Tuning a minibinder against a phasin family protein

An exposed methionine, greasy and flexible, lies on a helix of this target with acidic residues close by on either side. The target is a phasin family protein, and the starting design is a 74-residue minibinder of three helices. Every structure and binding change here comes from computer prediction, with nothing measured in a lab.

Target sequence: MTYSEQQLREANVNPATGLATDYLNLFNEAIMLFEMGMDMPDMAEELMDWQRRDYVSHFEKSGFEQKDVVVRAYQTAPDEVRAAFDDCCDKALDTFESSIQILLSSLETPVAHEELETRLAEMKELVTEMDSHIHGRVKPSETDAQSAVDALF

Starting binder: SSFIRALFRRLFSDMYRFLRRGGWELFLRRLREIYQEFSSRGPSPKERRRIRKLFRYFFWFAQRYEQQLRRAKQ

That methionine is the target's Met32, and the binder's Phe8, Phe12 and Phe61 gather around it. The binder's first and third helices make most of the contacts, while its second reaches the target's tail. Each variant is made from the best design so far and compared with it.

What Arg20Ala + Gln67Glu does to predicted binding is leave it about as is. In the binder's first helix, Arg20 forms a salt bridge with target Asp22 and leans on target Phe64, and alanine reaches neither. Position 67 only skims the target before and after. The salt bridge appears dispensable, and the starting design stays.

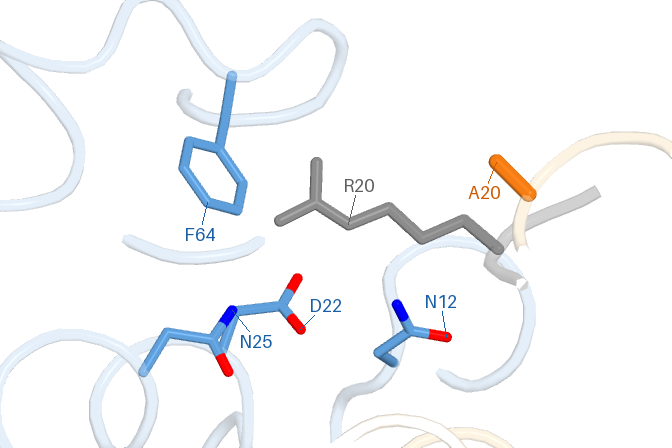
Arg20Ala with target Asn12, Asp22, Asn25 and Phe64, showing the old side chain in gray, the new one in orange and target residues in blue. These views use one predicted model apiece and draw its polar contacts as dashes; the text goes by what most predictions agree on, which may be fewer bonds.

The computed verdict on Arg71Gln is greatly reduced binding. Near the end of the third helix, Arg71 pairs with target Asp131 and rests against target His135 and Val138. Glutamine, shorter and uncharged, holds no lasting contact, and the binder shifts on the target. This charge pair probably anchors the helix end, so arginine stays.

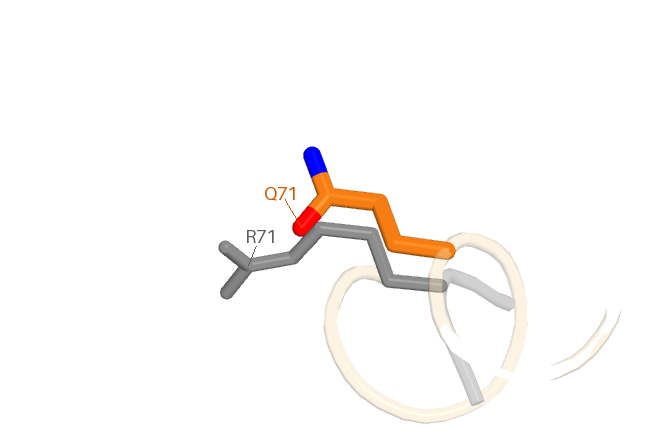
Arg71Gln, with the old binder laid onto the new pose and no target residue near enough to draw.

The predicted effect of Phe58Tyr on binding is roughly neutral. Either ring, on the third helix, only grazes target Met32, and the added hydroxyl finds no partner on the target. The swap is not kept.

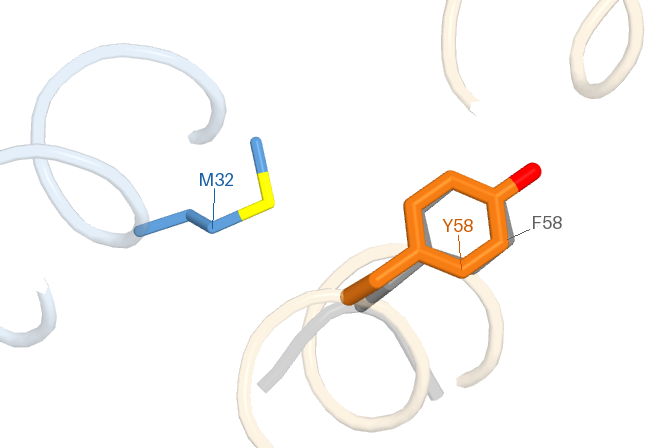
Phe58Tyr beside target Met32.

Phe8Leu + Tyr16Thr renders the binder far less potent at binding the target in the prediction. Both sit in the first helix, where Phe8 covers target Met32, Leu33 and Met43, and Tyr16 lies against target Asn25 and hydrogen-bonds to target Glu29. With the smaller side chains, the binder cannot be placed reliably. Lost surface coverage is a plausible cause, though either swap could be responsible, and both are dropped.

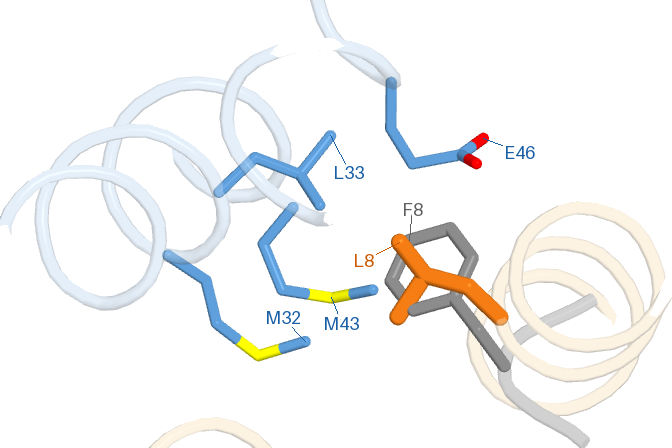
Phe8Leu with target Met32, Leu33, Met43 and Glu46.

Here's what Tyr57Phe + Trp60Phe does to this binder: it lowers predicted affinity. In the third helix, Phe57 still lies on target Glu35 and Met36 and adds target Met32, but lacks the hydroxyl that bonded to target Asp39. Phe60 loses tryptophan's contact with target Ile31. Either loss could matter, and neither swap is kept.

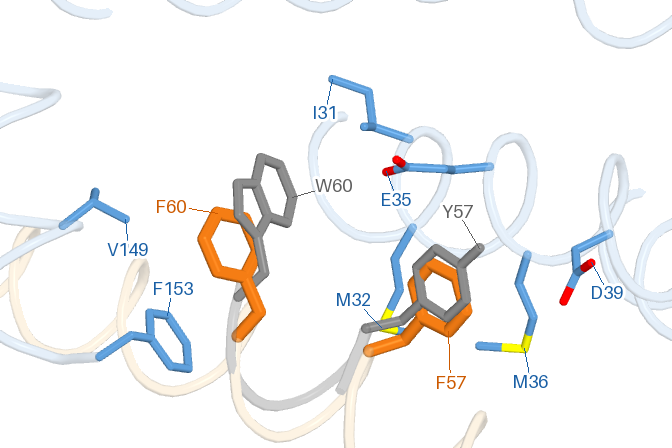
Tyr57Phe + Trp60Phe with target Ile31, Met32, Glu35, Met36, Asp39, Val149 and Phe153.

What Lys73Gln does to modelled binding is leave it much the same. At the tip of the third helix, lysine brushes target Arg9 and Asn12. The glutamine variant makes a backbone hydrogen bond to target Arg9, apparently worth little at this edge, and is set aside.

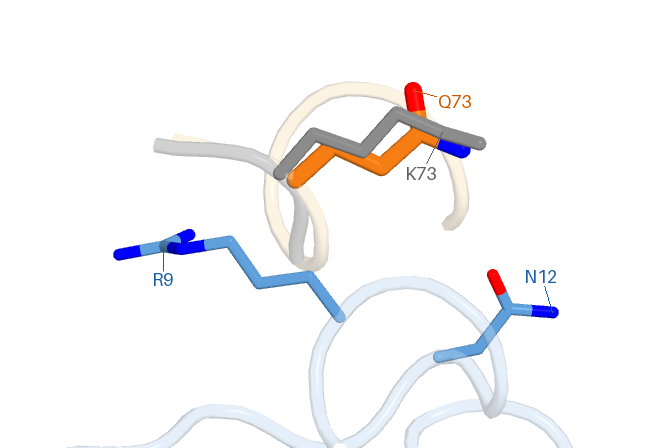
Lys73Gln near target Arg9 and Asn12.

The computed verdict on Phe8Tyr + Ala72Val is improved binding. Tyr8 keeps the ring's contacts with target Met32, Leu33 and Met43 and extends to target Glu46, suiting a greasy patch with a polar rim. Ala72 touches only target Asn12, whereas the bulkier valine also meets target Arg9, Val13 and Thr21. Fuller packing at either site could explain the gain. Both swaps are carried forward in the new best design so far.

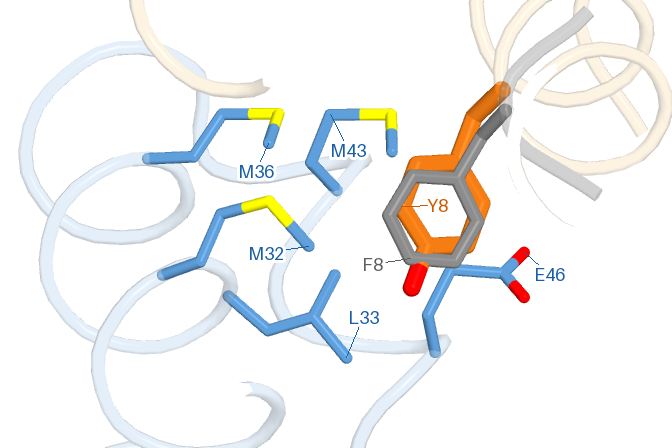
Phe8Tyr with target Met32, Leu33, Met36, Met43 and Glu46.

The predicted effect of Ile4Leu + Arg71Lys on binding is about neutral. Leucine loosens the first helix's contact with target Met43. Lys71 gives up a hydrogen bond to the backbone of target Gly136 but preserves the salt bridge to target Asp131 and the packing on target His135. Set beside Arg71Gln, this suggests that a long, positive side chain is what counts. Neither swap is adopted.

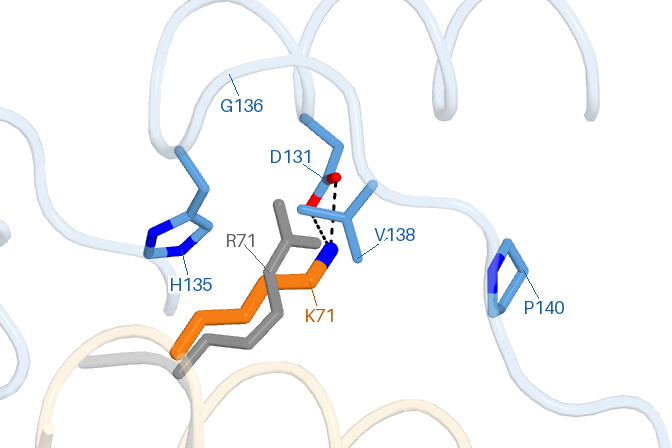
Arg71Lys with target Asp131, His135, Gly136, Val138 and Pro140.

Arg56Tyr + Gln68His renders the binder less potent at binding the target, as modelled. On the third helix, Tyr56 still touches target Gln146 but loses arginine's hydrogen bond to it. His68 trades glutamine's bond to target Thr21 for one to target Asp131 and leaves target Leu24. A rigid ring may fit here less well than a flexible amide, but the two swaps are not tested apart. Both are dropped.

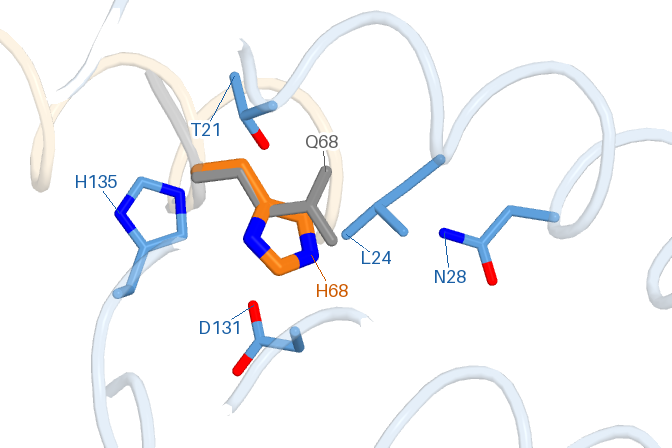
Gln68His with target Thr21, Leu24, Asn28, Asp131 and His135.

Here's what Tyr35Leu + Arg56His does to this binder: it keeps predicted affinity about unchanged. Leu35, in the second helix, loses tyrosine's contact with target Phe153, and His56 lets go of target Gln146. These contacts with the target's tail seem to contribute little, which hints that Gln68His was the costlier swap in the previous variant. The best design so far stands.

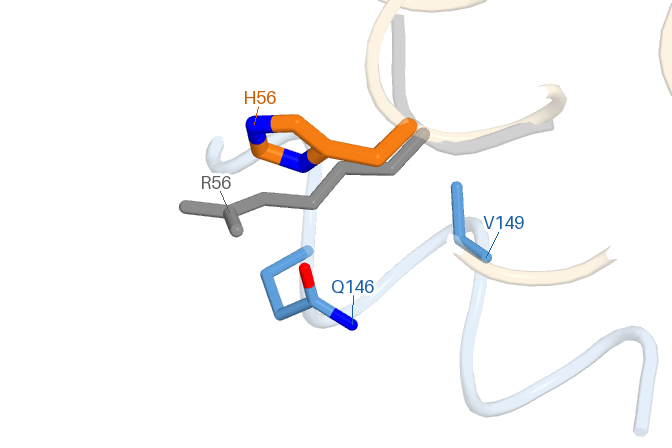
Arg56His with target Gln146 and Val149.

What Lys53Gln + Phe61His does to predicted binding is weaken it sharply. In the third helix, Gln53 loses lysine's salt bridge to target Asp39 and hardly reaches target Met40. His61 stays on target Asn28 and Met32 but leaves target Glu29. Removing a charge pair and putting a polar ring against methionine could each be costly, and neither swap is retained.

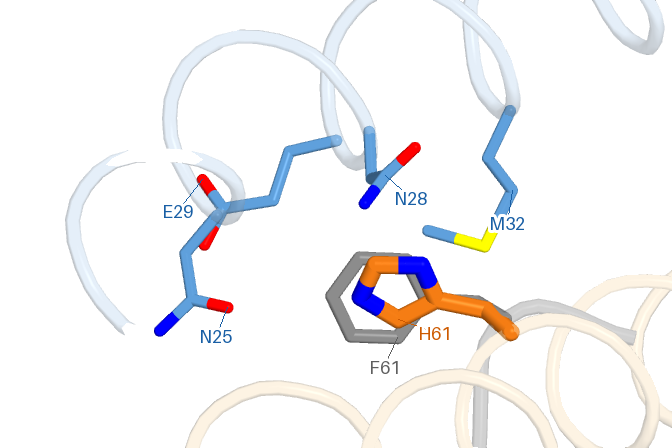
Phe61His with target Asn25, Asn28, Glu29 and Met32.

The computed verdict on Tyr57Ile is reduced binding. Isoleucine packs against target Met32, Glu35 and Met36, but it cannot reach target Met40 or hydrogen-bond to target Asp39. The binder's Arg50 also loses its salt bridge to target Asp42. Phenylalanine lacked the same hydrogen bond, so tyrosine's hydroxyl is probably useful, and tyrosine stays.

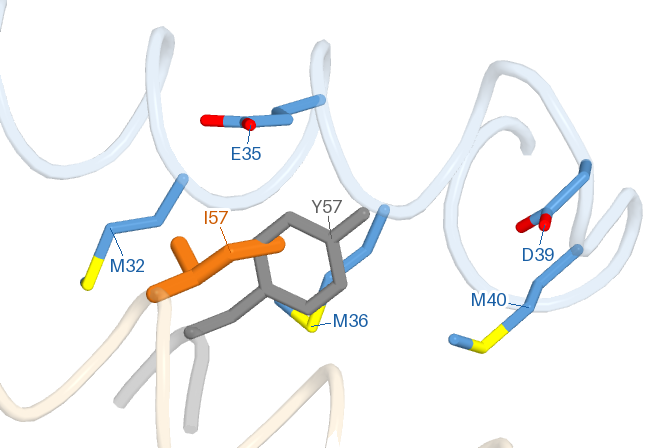
Tyr57Ile with target Met32, Glu35, Met36, Asp39 and Met40.

The predicted effect of Tyr65Met on binding is strongly negative. From the third helix, Tyr65 hydrogen-bonds to target Asp22 and lies against target Asn25, while methionine merely grazes target Asn25 and Asn28. The binder's Tyr16 also switches its hydrogen bond from target Glu29 to target Asp22. This polar patch seems to need a ring with a hydroxyl, and the swap is discarded.

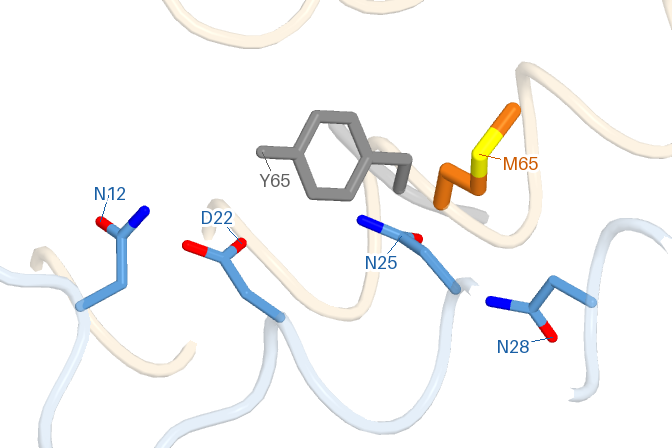
Tyr65Met with target Asn12, Asp22, Asn25 and Asn28.

Phe12Met renders the binder more potent at binding the target in the prediction. This first-helix position touches target Glu29 and Met32 both before and after, so its contacts do not explain the gain. A flexible side chain may let the helices settle better, as the binder's Arg5 now packs against target Glu45 and its Gln63 against target Ala145. Met12 joins Tyr8 and Val72 in the best design so far.

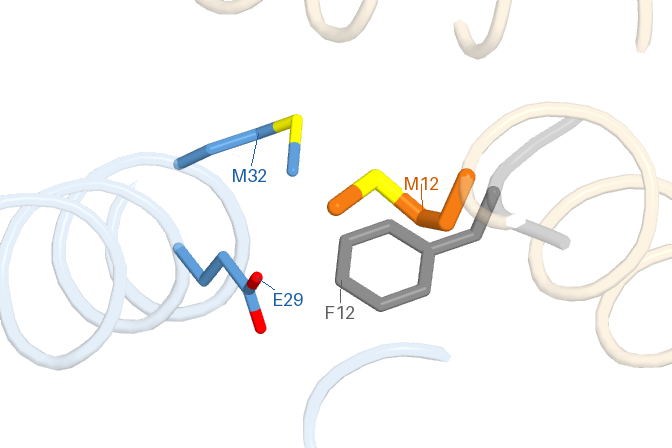
Phe12Met with target Glu29 and Met32.

Here's what Ser40Ala + Lys73Gln does to this binder: it leaves predicted affinity about where it was. Position 40, in the second helix, has no lasting contact with the target either way. Gln73 now hydrogen-bonds to target Asn12, again with no clear benefit. Neither swap is carried forward.

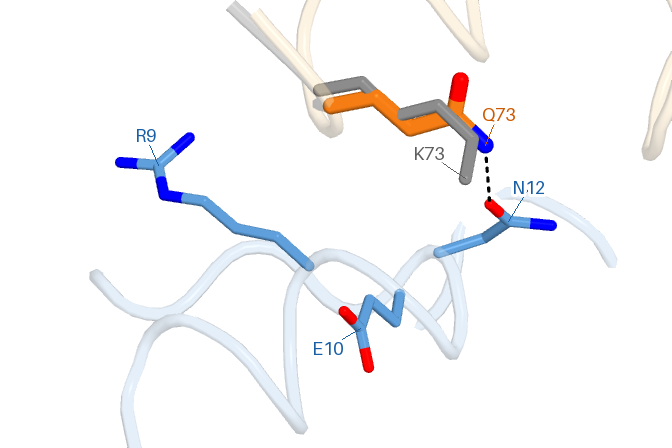
Lys73Gln with target Arg9, Glu10 and Asn12.

What Tyr57Ile does to modelled binding, now with Met12 in place, is weaken it again. The hydrogen bond to target Asp39 disappears, and the binder's Lys53 stops packing against that aspartate. The repeat supports the inference that greasy contact alone is not enough here, and Tyr57 remains.

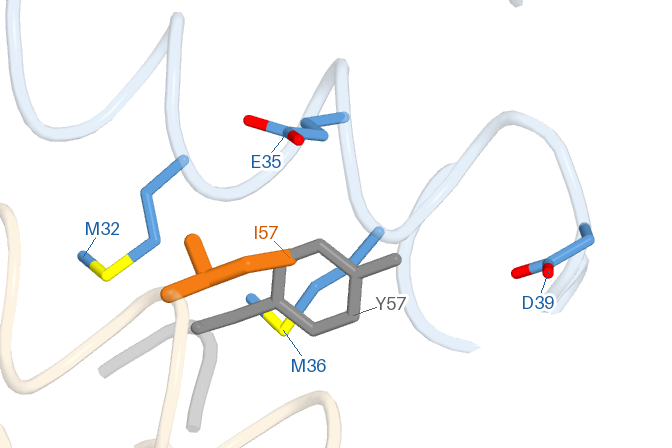
Tyr57Ile with target Met32, Glu35, Met36 and Asp39.

The computed verdict on Gln63Val + Tyr65Met is reduced binding. Val63 touches target Ala145 just as glutamine does, while Met65 again forfeits the hydrogen bond to target Asp22. The earlier lone swap makes Met65 the likely cause. The drop is smaller this time, but with both Met12 and Val63 present, neither can be credited. The variant is dropped.

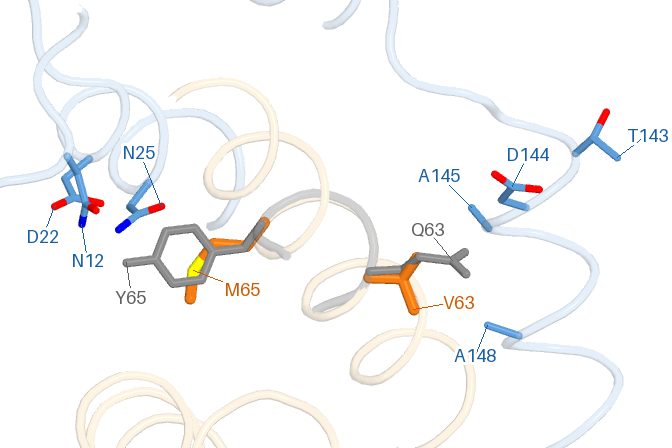
Gln63Val + Tyr65Met with target Asn12, Asp22, Asn25, Thr143, Asp144, Ala145 and Ala148.

The best design overall carries Phe8Tyr + Phe12Met + Ala72Val. It is predicted to bind far better than the starting design, and its interface is modelled with confidence.

Final binder: SSFIRALYRRLMSDMYRFLRRGGWELFLRRLREIYQEFSSRGPSPKERRRIRKLFRYFFWFAQRYEQQLRRVKQ

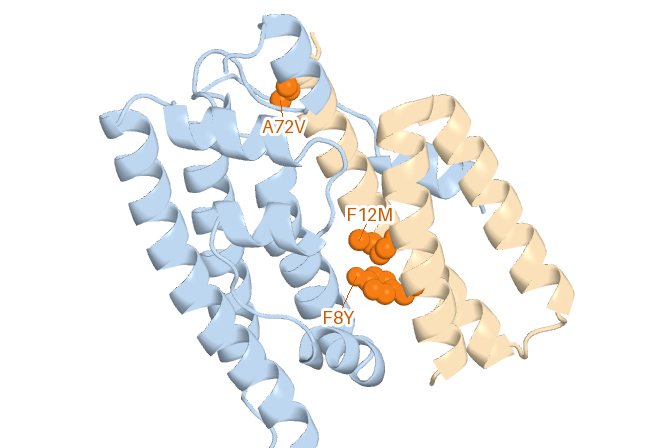
The whole final complex, with the target in pale blue, the binder in pale orange and side chains that differ from the start as orange spheres.

For this target, the predictions favor hydrophobic cover over its methionine-rich patch, with polar partners for the surrounding acids. The clearest needs are on the binder's third helix: tyrosine at 57 for target Asp39, tyrosine at 65 for target Asp22, and arginine or lysine at 71 for target Asp131. On the first helix, methionine is preferred to phenylalanine at 12, against target Met32. Tyr8 and Val72 are favored as a pair.

Evidence from paired swaps also argues, less firmly, for keeping the binder's Tyr16, Lys53, Trp60, Phe61 and Gln68. Its positions 20, 35, 40, 58, 67 and 73 tolerate the changes tried, and extra hydrogen bonds at 73 bring no clear predicted gain. The moves to avoid are neutralizing position 71, replacing Tyr57 or Tyr65 with purely greasy side chains, and shrinking the rings at 8 and 16 together.